Residue replacements in a minibinder against a Parcubacteria nuclease domain

The target is the Phage-Barnase-EndoU-ColicinE5/D-RelE like nuclease 2 domain-containing protein from the Parcubacteria group.

Target sequence: MFDNNTHCPYYWIKERFVSPFGTIELTAEREKHIVLFHPEVRGQRKHVNATLAEPEVIRRSRFDPKVFILYRMISQGKYLAVVVKTNHRNFILTAYLTRNIQQS

Starting minibinder sequence: SEEIDREIERETREFFERTKGSSDRMALLVAFIKNFVKRFPSQEERALRQTQIYDRYKTLLKENGLPFSQ

A model of the two together, with the target as the first chain:
């Protein structure tokens, strides 16, 4: 699925976050992906930080066992979901706003 | 699933061949992905499959010596 090509300049680290999984990285490529596909998350960096640092709910992806979704409510009935790929390096795959937490 | 992964590989590679020479290929990719993922009912799967297709297309660009952006 995801190409682990971290030696390419395209994947340079833009920001690091503290989380229950340890340090979570955001690359320039992942930020670009989020802006393209989830523009509603743009400008929500404070909420991304809070969601990673103090998630209210953590779920494992049903589709990739190394992927977790961290949720935190940002307004009534609306959650920020931050999708993290875990391996020897942990990074944000994508993020989106949702009214529904994944059932587990 | 392996079935979905194979379908994504095939569809993405075919889309790449159709668009690799286009100056609008990134805009075309966004439209392709948004349409493709409508087949998945859950928001989680749609988000993950968007990432998968996007990254595969970018890998195909790299393998063919084409730039990531215009």
């Amino acid at each position: 699925m995801f190409d682990n090509n971290t030696h390419c300049p395209y994947y340079w680290i833009k920001e690091r976050f503290v989380s229950p999984f340890g340090t979570i990285e955001l690359t320039a490529e992942r930020e670009k992906h989020i802006v393209l596909f989830h523009p509603e998350v743009r400008g929500q960096r404070k909420h991304v930080n809070a969601t990673l640092a103090e998630p209210e709910v953590i779920r494992r992806s049903r589709f990739d066992p190394k992927v977790f979704i961290l949720y935190r409510m940002i307004s009534q009935g609306k959650y920020l979901a931050v999708v993290v790929k875990t391996n020897h390096r942990n990074f944000i795959l994508t993020a989106y706003l949702t009214r529904n937490i994944q059932q587990s | 699933s392996e079935e979905i992964d194979r379908e994504i590989e095939r569809e993405t590679r075919e889309f790449f061949e159709r668009t690799k020479g286009s100056s609008d290929r990134m805009a075309l990719l966004v439209a392709f992905i948004k349409n493709f993922v409508k087949r998945f009912p859950s928001q989680e799967e749609r988000a993950l499959r968007q990432t998968q297709i996007y990254d595969r297309y970018k890998t195909l660009l790299k393998e063919n010596g084409l730039p990531f952006s215009q």

All structures and binding effects described here are computed predictions, and none has been measured.

The first design replaces binder glutamate 11 with arginine, at a position in the first helix with no steady target contact. It is predicted to bind about as strongly as the template, meaning the best design so far, which at this point is the starting binder. Arg11 makes no steady contact either, so the charge reversal probably lies too far from the target to matter. The template is kept.

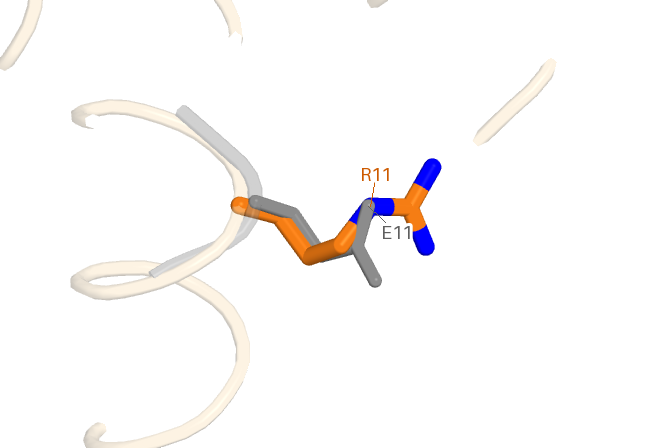
Binder glutamate 11 to arginine, with no target residue near enough to draw; close-ups show the old side chain in gray, the new one in orange and target residues in blue. Throughout, dashed lines are the polar contacts of just the one model drawn; the text follows the consensus of the predictions, so the two can differ.

The next design changes alanine 47 to leucine and glutamine 52 to asparagine, both in the binder's third helix. Ala47 rests against target Tyr96, while Gln52 has no steady partner. The pair is expected to weaken binding greatly and is discarded. No reliable bound arrangement emerges, so new contacts cannot be described. Leucine may be too bulky for the space beside Tyr96, although this design cannot separate the two replacements.

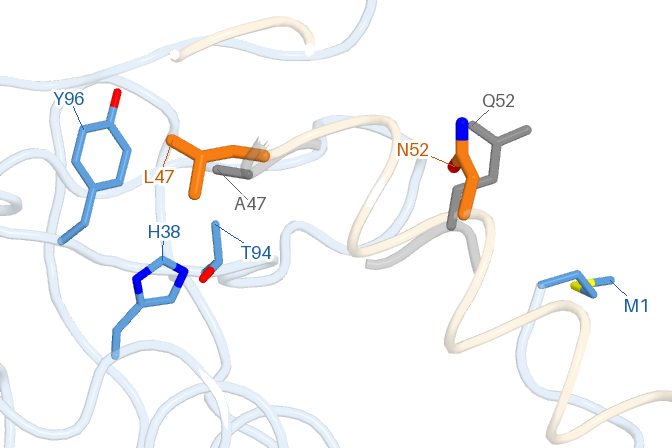
Alanine 47 to leucine and glutamine 52 to asparagine, shown with target His38, Thr94 and Tyr96.

Isoleucine 33 to valine, in the second helix, is combined with glutamate 44 to glutamine, in the third. Ile33 lies against target Phe37. Glu44 forms a salt bridge with target Arg62, hydrogen bonds to its backbone and to Ser61, and touches Phe63, Ile69 and Gln102. After these replacements, the binder likely binds as before. Val33 still reaches Phe37, whereas Gln44 keeps only the Ser61 bond and the Ile69 contact. The salt bridge thus seems dispensable, unless valine offsets its loss. Neither replacement is retained.

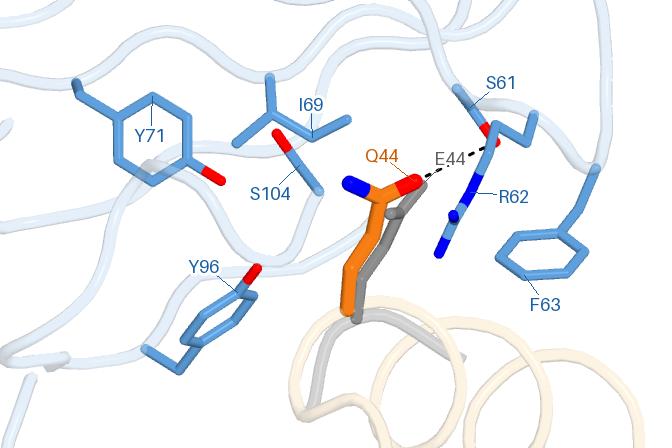
Glutamate 44 to glutamine, shown with target Ser61, Arg62, Phe63 and Ile69.

Phenylalanine 68 to tyrosine alters a residue in the binder's terminal loop that leans on target Tyr10. Placed in the template, it leaves predicted binding about where it was. Tyr68 gives up Tyr10 and only grazes target Lys32, which suggests that this peripheral aromatic contact contributes little. Phe68 stays.

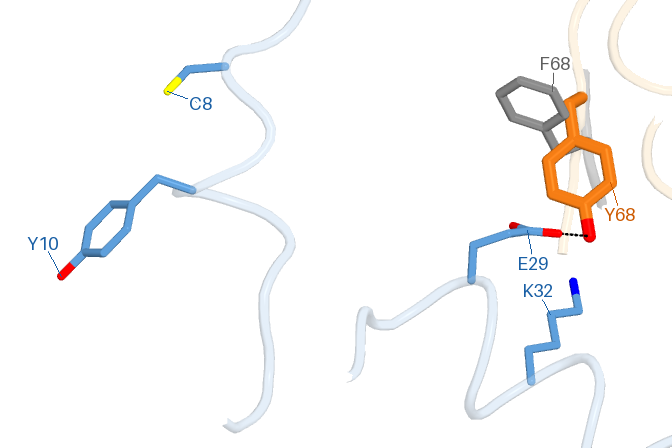
Phenylalanine 68 to tyrosine, shown with target Tyr10, Glu29 and Lys32.

Alanine 47 to threonine returns to the methyl group that meets target Tyr96, this time as a single replacement. The calculations indicate that it strongly disfavors complex formation, and it is dropped. Once more the binder cannot be placed on the target with confidence. Since both threonine and leucine exceed alanine in size, a tight space is the simplest inference; threonine's branched side chain is also less suited to a helix.

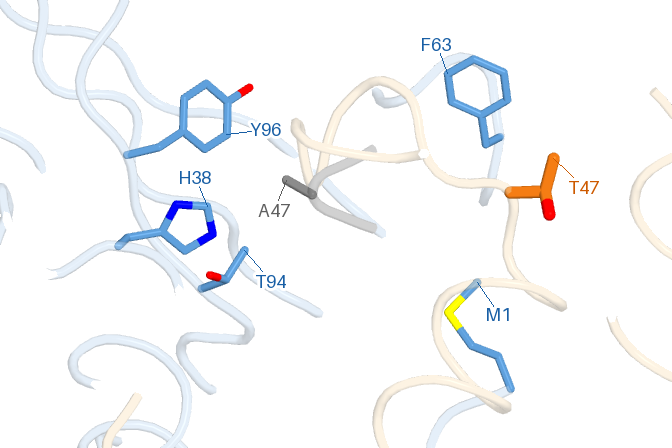
Alanine 47 to threonine, overlaid on the template's pose, with target His38, Phe63, Thr94 and Tyr96.

Glutamate 45 to isoleucine and tyrosine 54 to phenylalanine both fall in the third helix. Glu45 contacts target Phe63, and Tyr54 sits against His33, Leu36 and Phe37 of a target helix. Introduced together, they are a major predicted setback for binding, so the template stands. The model yields no dependable complex. Each replacement removes a polar group, a carboxylate in one case and a hydroxyl in the other, and either loss could be responsible.

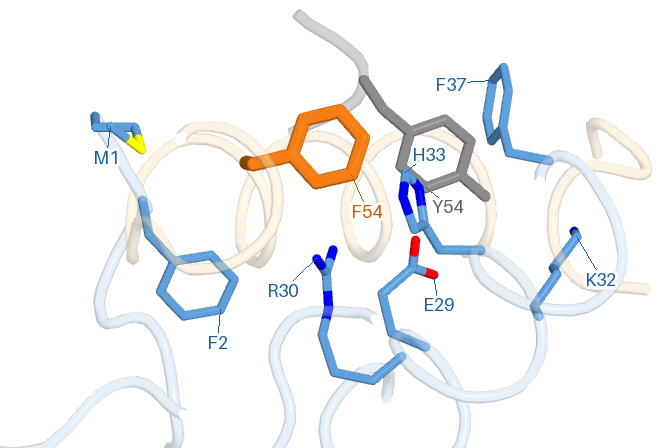
Tyrosine 54 to phenylalanine, overlaid on the template's pose, with target Glu29, His33 and Phe37.

Glutamine 43 to glutamate adds a charge at the start of the third helix. Gln43 lies along target Tyr96 and Thr98, hydrogen bonding to Thr98 and to the backbone of Leu97. This binder is predicted to bind about as strongly as the template and is not carried forward. Glu43 keeps only the Thr98 bond. Glutamine's other contacts therefore appear to add little.

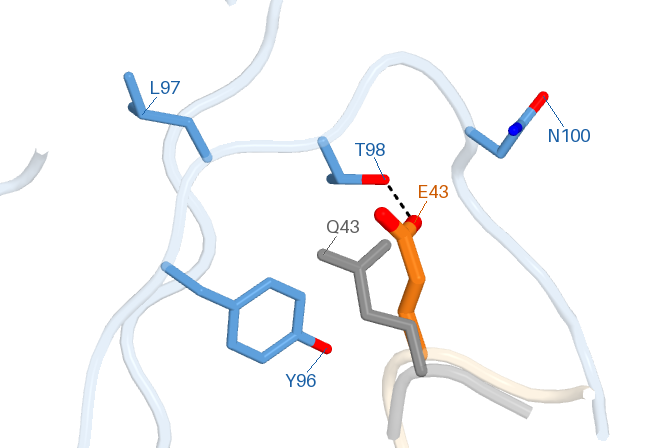
Glutamine 43 to glutamate, shown with target Tyr96, Leu97, Thr98 and Asn100.

Another design pairs alanine 27 to serine with glutamine 43 to proline. Ala27, in the second helix, has no steady target contact, while Gln43 engages target Tyr96, Leu97 and Thr98. The pair is expected to improve binding, and this design becomes the template. Ser27 remains without a partner, Pro43 merely brushes Tyr96 and Thr98, and binder Glu44 loses its packing against Phe63 and Ile69. The contacts do not explain the gain. Proline often suits the first turn of a helix and may steady it here, but neither replacement can be credited alone.

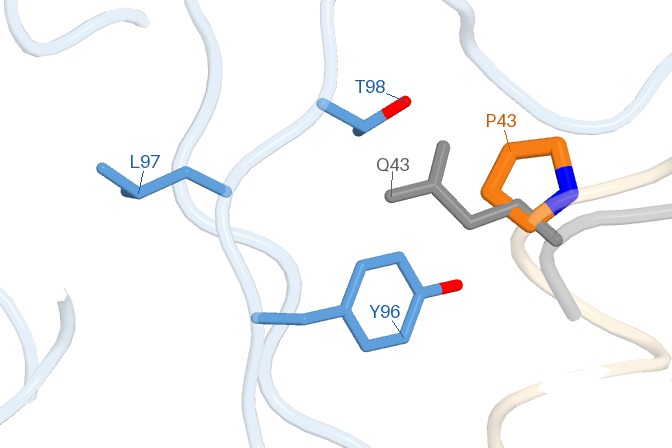
Glutamine 43 to proline, shown with target Tyr96, Leu97 and Thr98.

Serine 69 to asparagine changes a residue of the terminal loop that just reaches target Lys32. After this replacement, the binder likely binds as before, and Ser69 is kept. Asn69 makes a similarly faint contact with target Tyr10. As at position 68, the tail seems able to exchange partners at little cost.

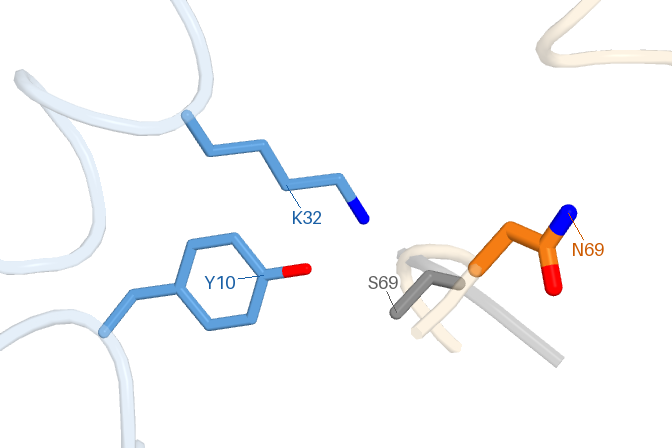
Serine 69 to asparagine, shown with target Tyr10 and Lys32.

Aspartate 55 to glutamate lengthens a side chain in the third helix that forms a salt bridge with target Arg30. Placed in the template, it shifts predicted binding unfavorably and is set aside. Glu55 preserves the bridge but comes close to the like charge of target Glu29, and binder Lys58 no longer packs against that residue. With opposite charges adjacent on the target, the shorter aspartate probably reaches the attractive one while avoiding the repulsive one.

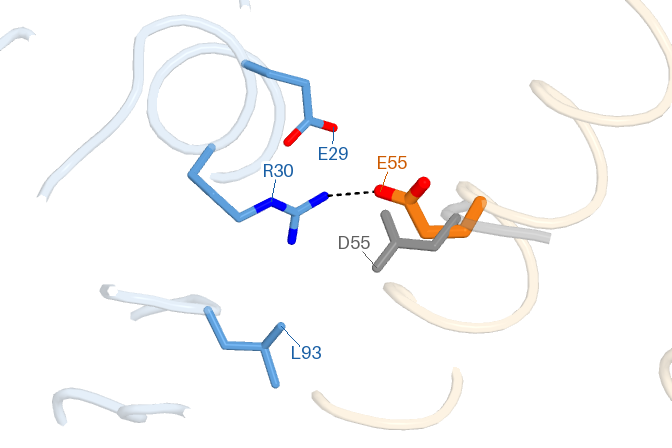
Aspartate 55 to glutamate, shown with target Glu29, Arg30 and Leu93.

Serine 42 to alanine removes a hydroxyl from the loop just before the third helix, where Ser42 lightly touches target Arg62. The calculations indicate that it favors complex formation, and Ala42 joins the template. Its own contact with Arg62 is just as light, but binder Glu44 regains packing against target Ile69. The benefit may be indirect, arising from a small adjustment in how the helix is seated.

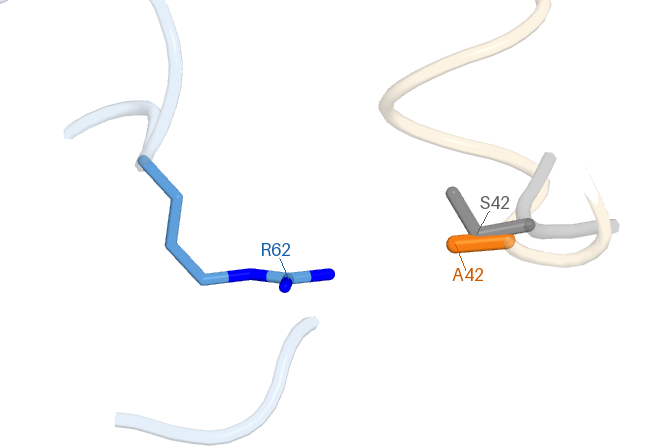
Serine 42 to alanine, shown with target Arg62.

Isoleucine 33 to lysine puts a charged side chain where the second helix meets target Phe37. Introduced into this binder, it is a large predicted setback and is not kept. Lys33 still touches Phe37, but the surrounding contacts rearrange. Binder Leu29 gains Phe37, Phe68 gains Lys32 and Thr51 bonds to His33, while Leu48 loses Val67, Thr51 loses Thr94 and Gln50 loses its bond to His38. Given that valine was tolerated, the position probably needs a nonpolar residue, both to cover the target's ring and to hold the binder's helices in place.

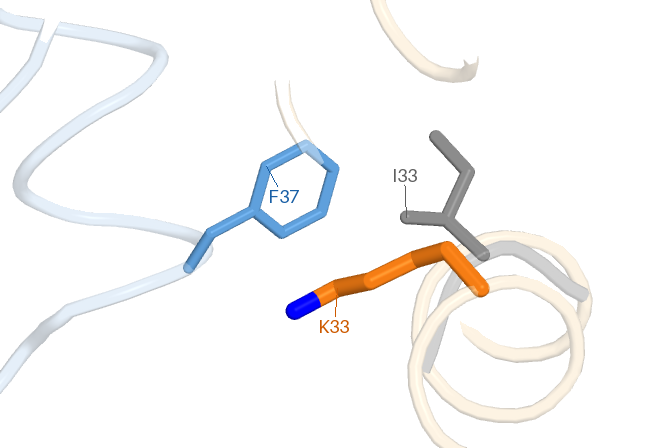
Isoleucine 33 to lysine, shown with target Phe37.

Glutamate 45 to alanine is combined with tyrosine 54 to leucine. Glu45 contacts target Phe63, and in the current template Tyr54 hydrogen bonds to Glu29 as well as touching His33, Leu36 and Phe37. This binder is predicted to bind much more weakly than the template, which is retained. Ala45 still meets Phe63, but Leu54 keeps only His33 and Phe37. Binder Phe68 gains His33, while Leu48 parts from Val67 and Thr51 from His33 and Thr94. Both variants at position 54 lack the tyrosine hydroxyl, which may matter, but both also lack Glu45, so the cause remains open.

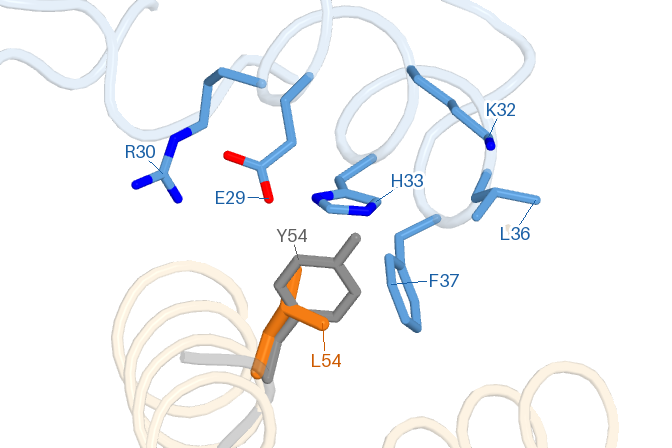
Tyrosine 54 to leucine, shown with target Glu29, His33, Leu36 and Phe37.

Glutamine 50 to asparagine shortens an amide side chain in the middle of the third helix, where Gln50 lies against target Phe37 and hydrogen bonds to His38. The replacement is expected to improve binding and is adopted into the template. Asn50 keeps Phe37 and bonds to target His33 instead, while binder Thr51 loses its packing with His33 and Tyr54 with Leu36. The shorter reach plausibly places the amide at a better-suited histidine, outweighing those losses.

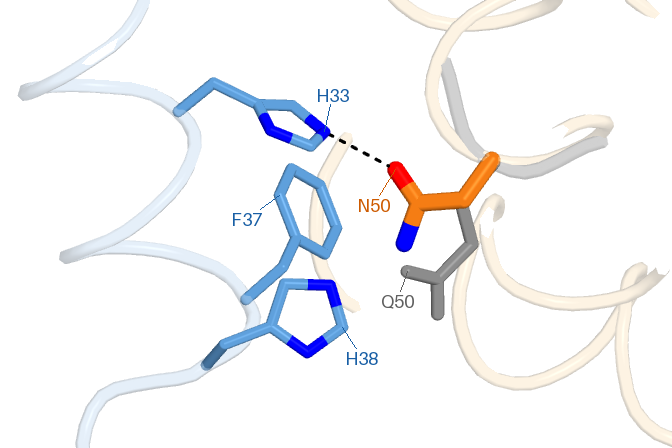
Glutamine 50 to asparagine, shown with target His33, Phe37 and His38.

Leucine 48 to glutamate changes a residue of the third helix that nestles against target Phe63 and Val67. After this replacement, the binder likely binds far more loosely, so Leu48 stays. The binder shifts on the target, with Glu48 now touching Tyr96 and bonding to Thr98, and binder Lys34 leaving Phe37. Burying a carboxylate on a hydrophobic patch is costly, which probably drives the move to a more polar site.

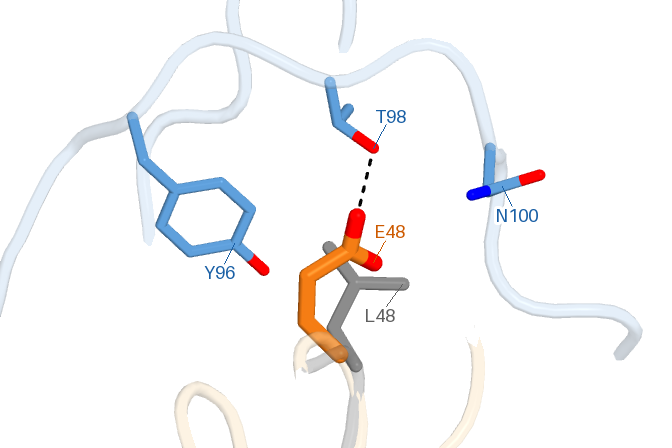
Leucine 48 to glutamate, with the template overlaid on the variant's pose, shown with target Tyr96, Thr98 and Asn100.

Glutamate 44 to aspartate is paired with alanine 47 to glutamate. Glu44 forms a salt bridge with target Arg62 and touches Ile69 and Gln102, while Ala47 rests on Tyr96. Placed in the template, the pair shifts predicted binding sharply for the worse and is discarded. Asp44 keeps Arg62 and Gln102 but trades Ile69 for Phe63. Glu47 bonds to His38 and presses on Thr94 and Tyr96. Binder Tyr54 regains Leu36, but Thr51 loses Leu93 and Thr94. A larger residue at 47 may prop the helix away from the target strand, consistent with the earlier variants there, although Asp44 could contribute.

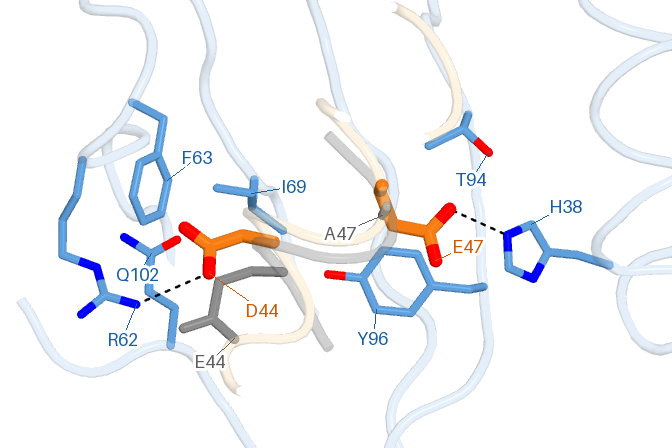
Glutamate 44 to aspartate and alanine 47 to glutamate, shown with target His38, Arg62, Phe63, Thr94 and Tyr96.

Arginine 49 to tyrosine alters a residue of the third helix that only skims target Phe63. The calculations indicate that it strongly disfavors complex formation, and it is dropped. Tyr49 makes no closer contact, while binder Lys34 loses Phe37, Leu48 loses Val67 and Thr51 loses Leu93. The local contact does not account for this. Arg49 may instead support the binder's own shape or charge balance.

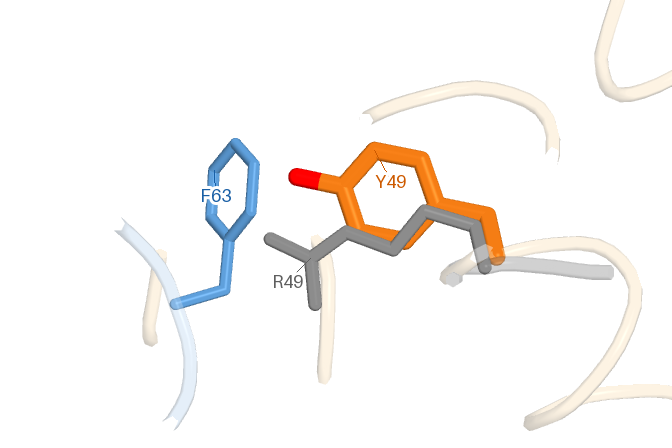
Arginine 49 to tyrosine, shown with target Phe63.

Lysine 34 to arginine, in the second helix, is combined with glutamate 45 to phenylalanine. Lys34 lies against target Phe37 and Glu45 against Phe63. Introduced into this binder, the pair is a severe predicted setback and is not retained. No trustworthy bound structure is obtained. Every design that puts a nonpolar residue at 45 fares poorly, hinting that glutamate is useful there, but each also carries a second replacement.

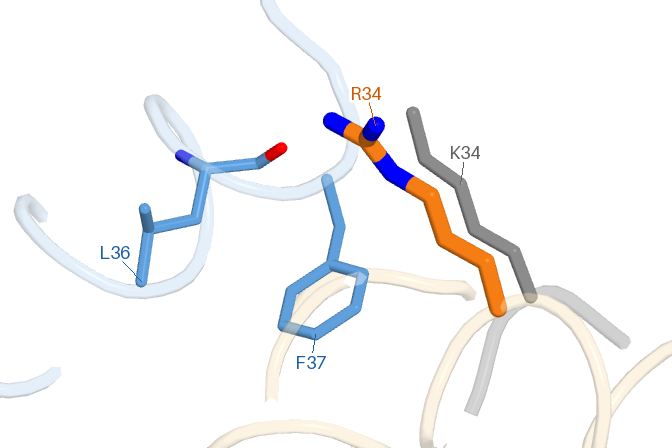
Lysine 34 to arginine, overlaid on the template's pose, with target Leu36 and Phe37.

The best design overall carries alanine 27 to serine, serine 42 to alanine, glutamine 43 to proline and glutamine 50 to asparagine. It is predicted to bind far better than the starting binder, with a confidently modelled interface.

Final minibinder sequence: SEEIDREIERETREFFERTKGSSDRMSLLVAFIKNFVKRFPAPEERALRNTQIYDRYKTLLKENGLPFSQ

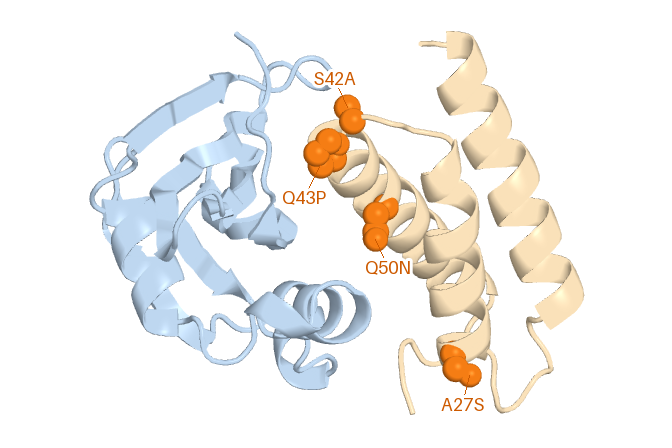
The final complex, with the target in pale blue, the binder in pale orange and the side chains that differ from the start as orange spheres.

For this target, the predictions favor a closely seated third helix, with a small alanine at 47 against target Tyr96, a hydrophobic leucine at 48 against Phe63 and Val67, and Thr51 on Leu93 and Thr94. Target Phe37 is covered by binder Val30, Ile33, Lys34, Asn50 and Tyr54, with a nonpolar residue preferred at 33. Short polar side chains are favored at 50, where asparagine bonds to target His33, and at 55, where aspartate pairs with Arg30 while binder Lys58 pairs with Glu29. Alanine is favored at 42, as is Pro43 together with Ser27.

Binder positions 11, 68 and 69 appear tolerant, and the salt bridge from Glu44 may be optional. Glu45 and Tyr54 are best kept, though their separate roles are unresolved. The predictions argue against added bulk at 47, lysine at 33, glutamate at 48 or 55, and tyrosine in place of Arg49.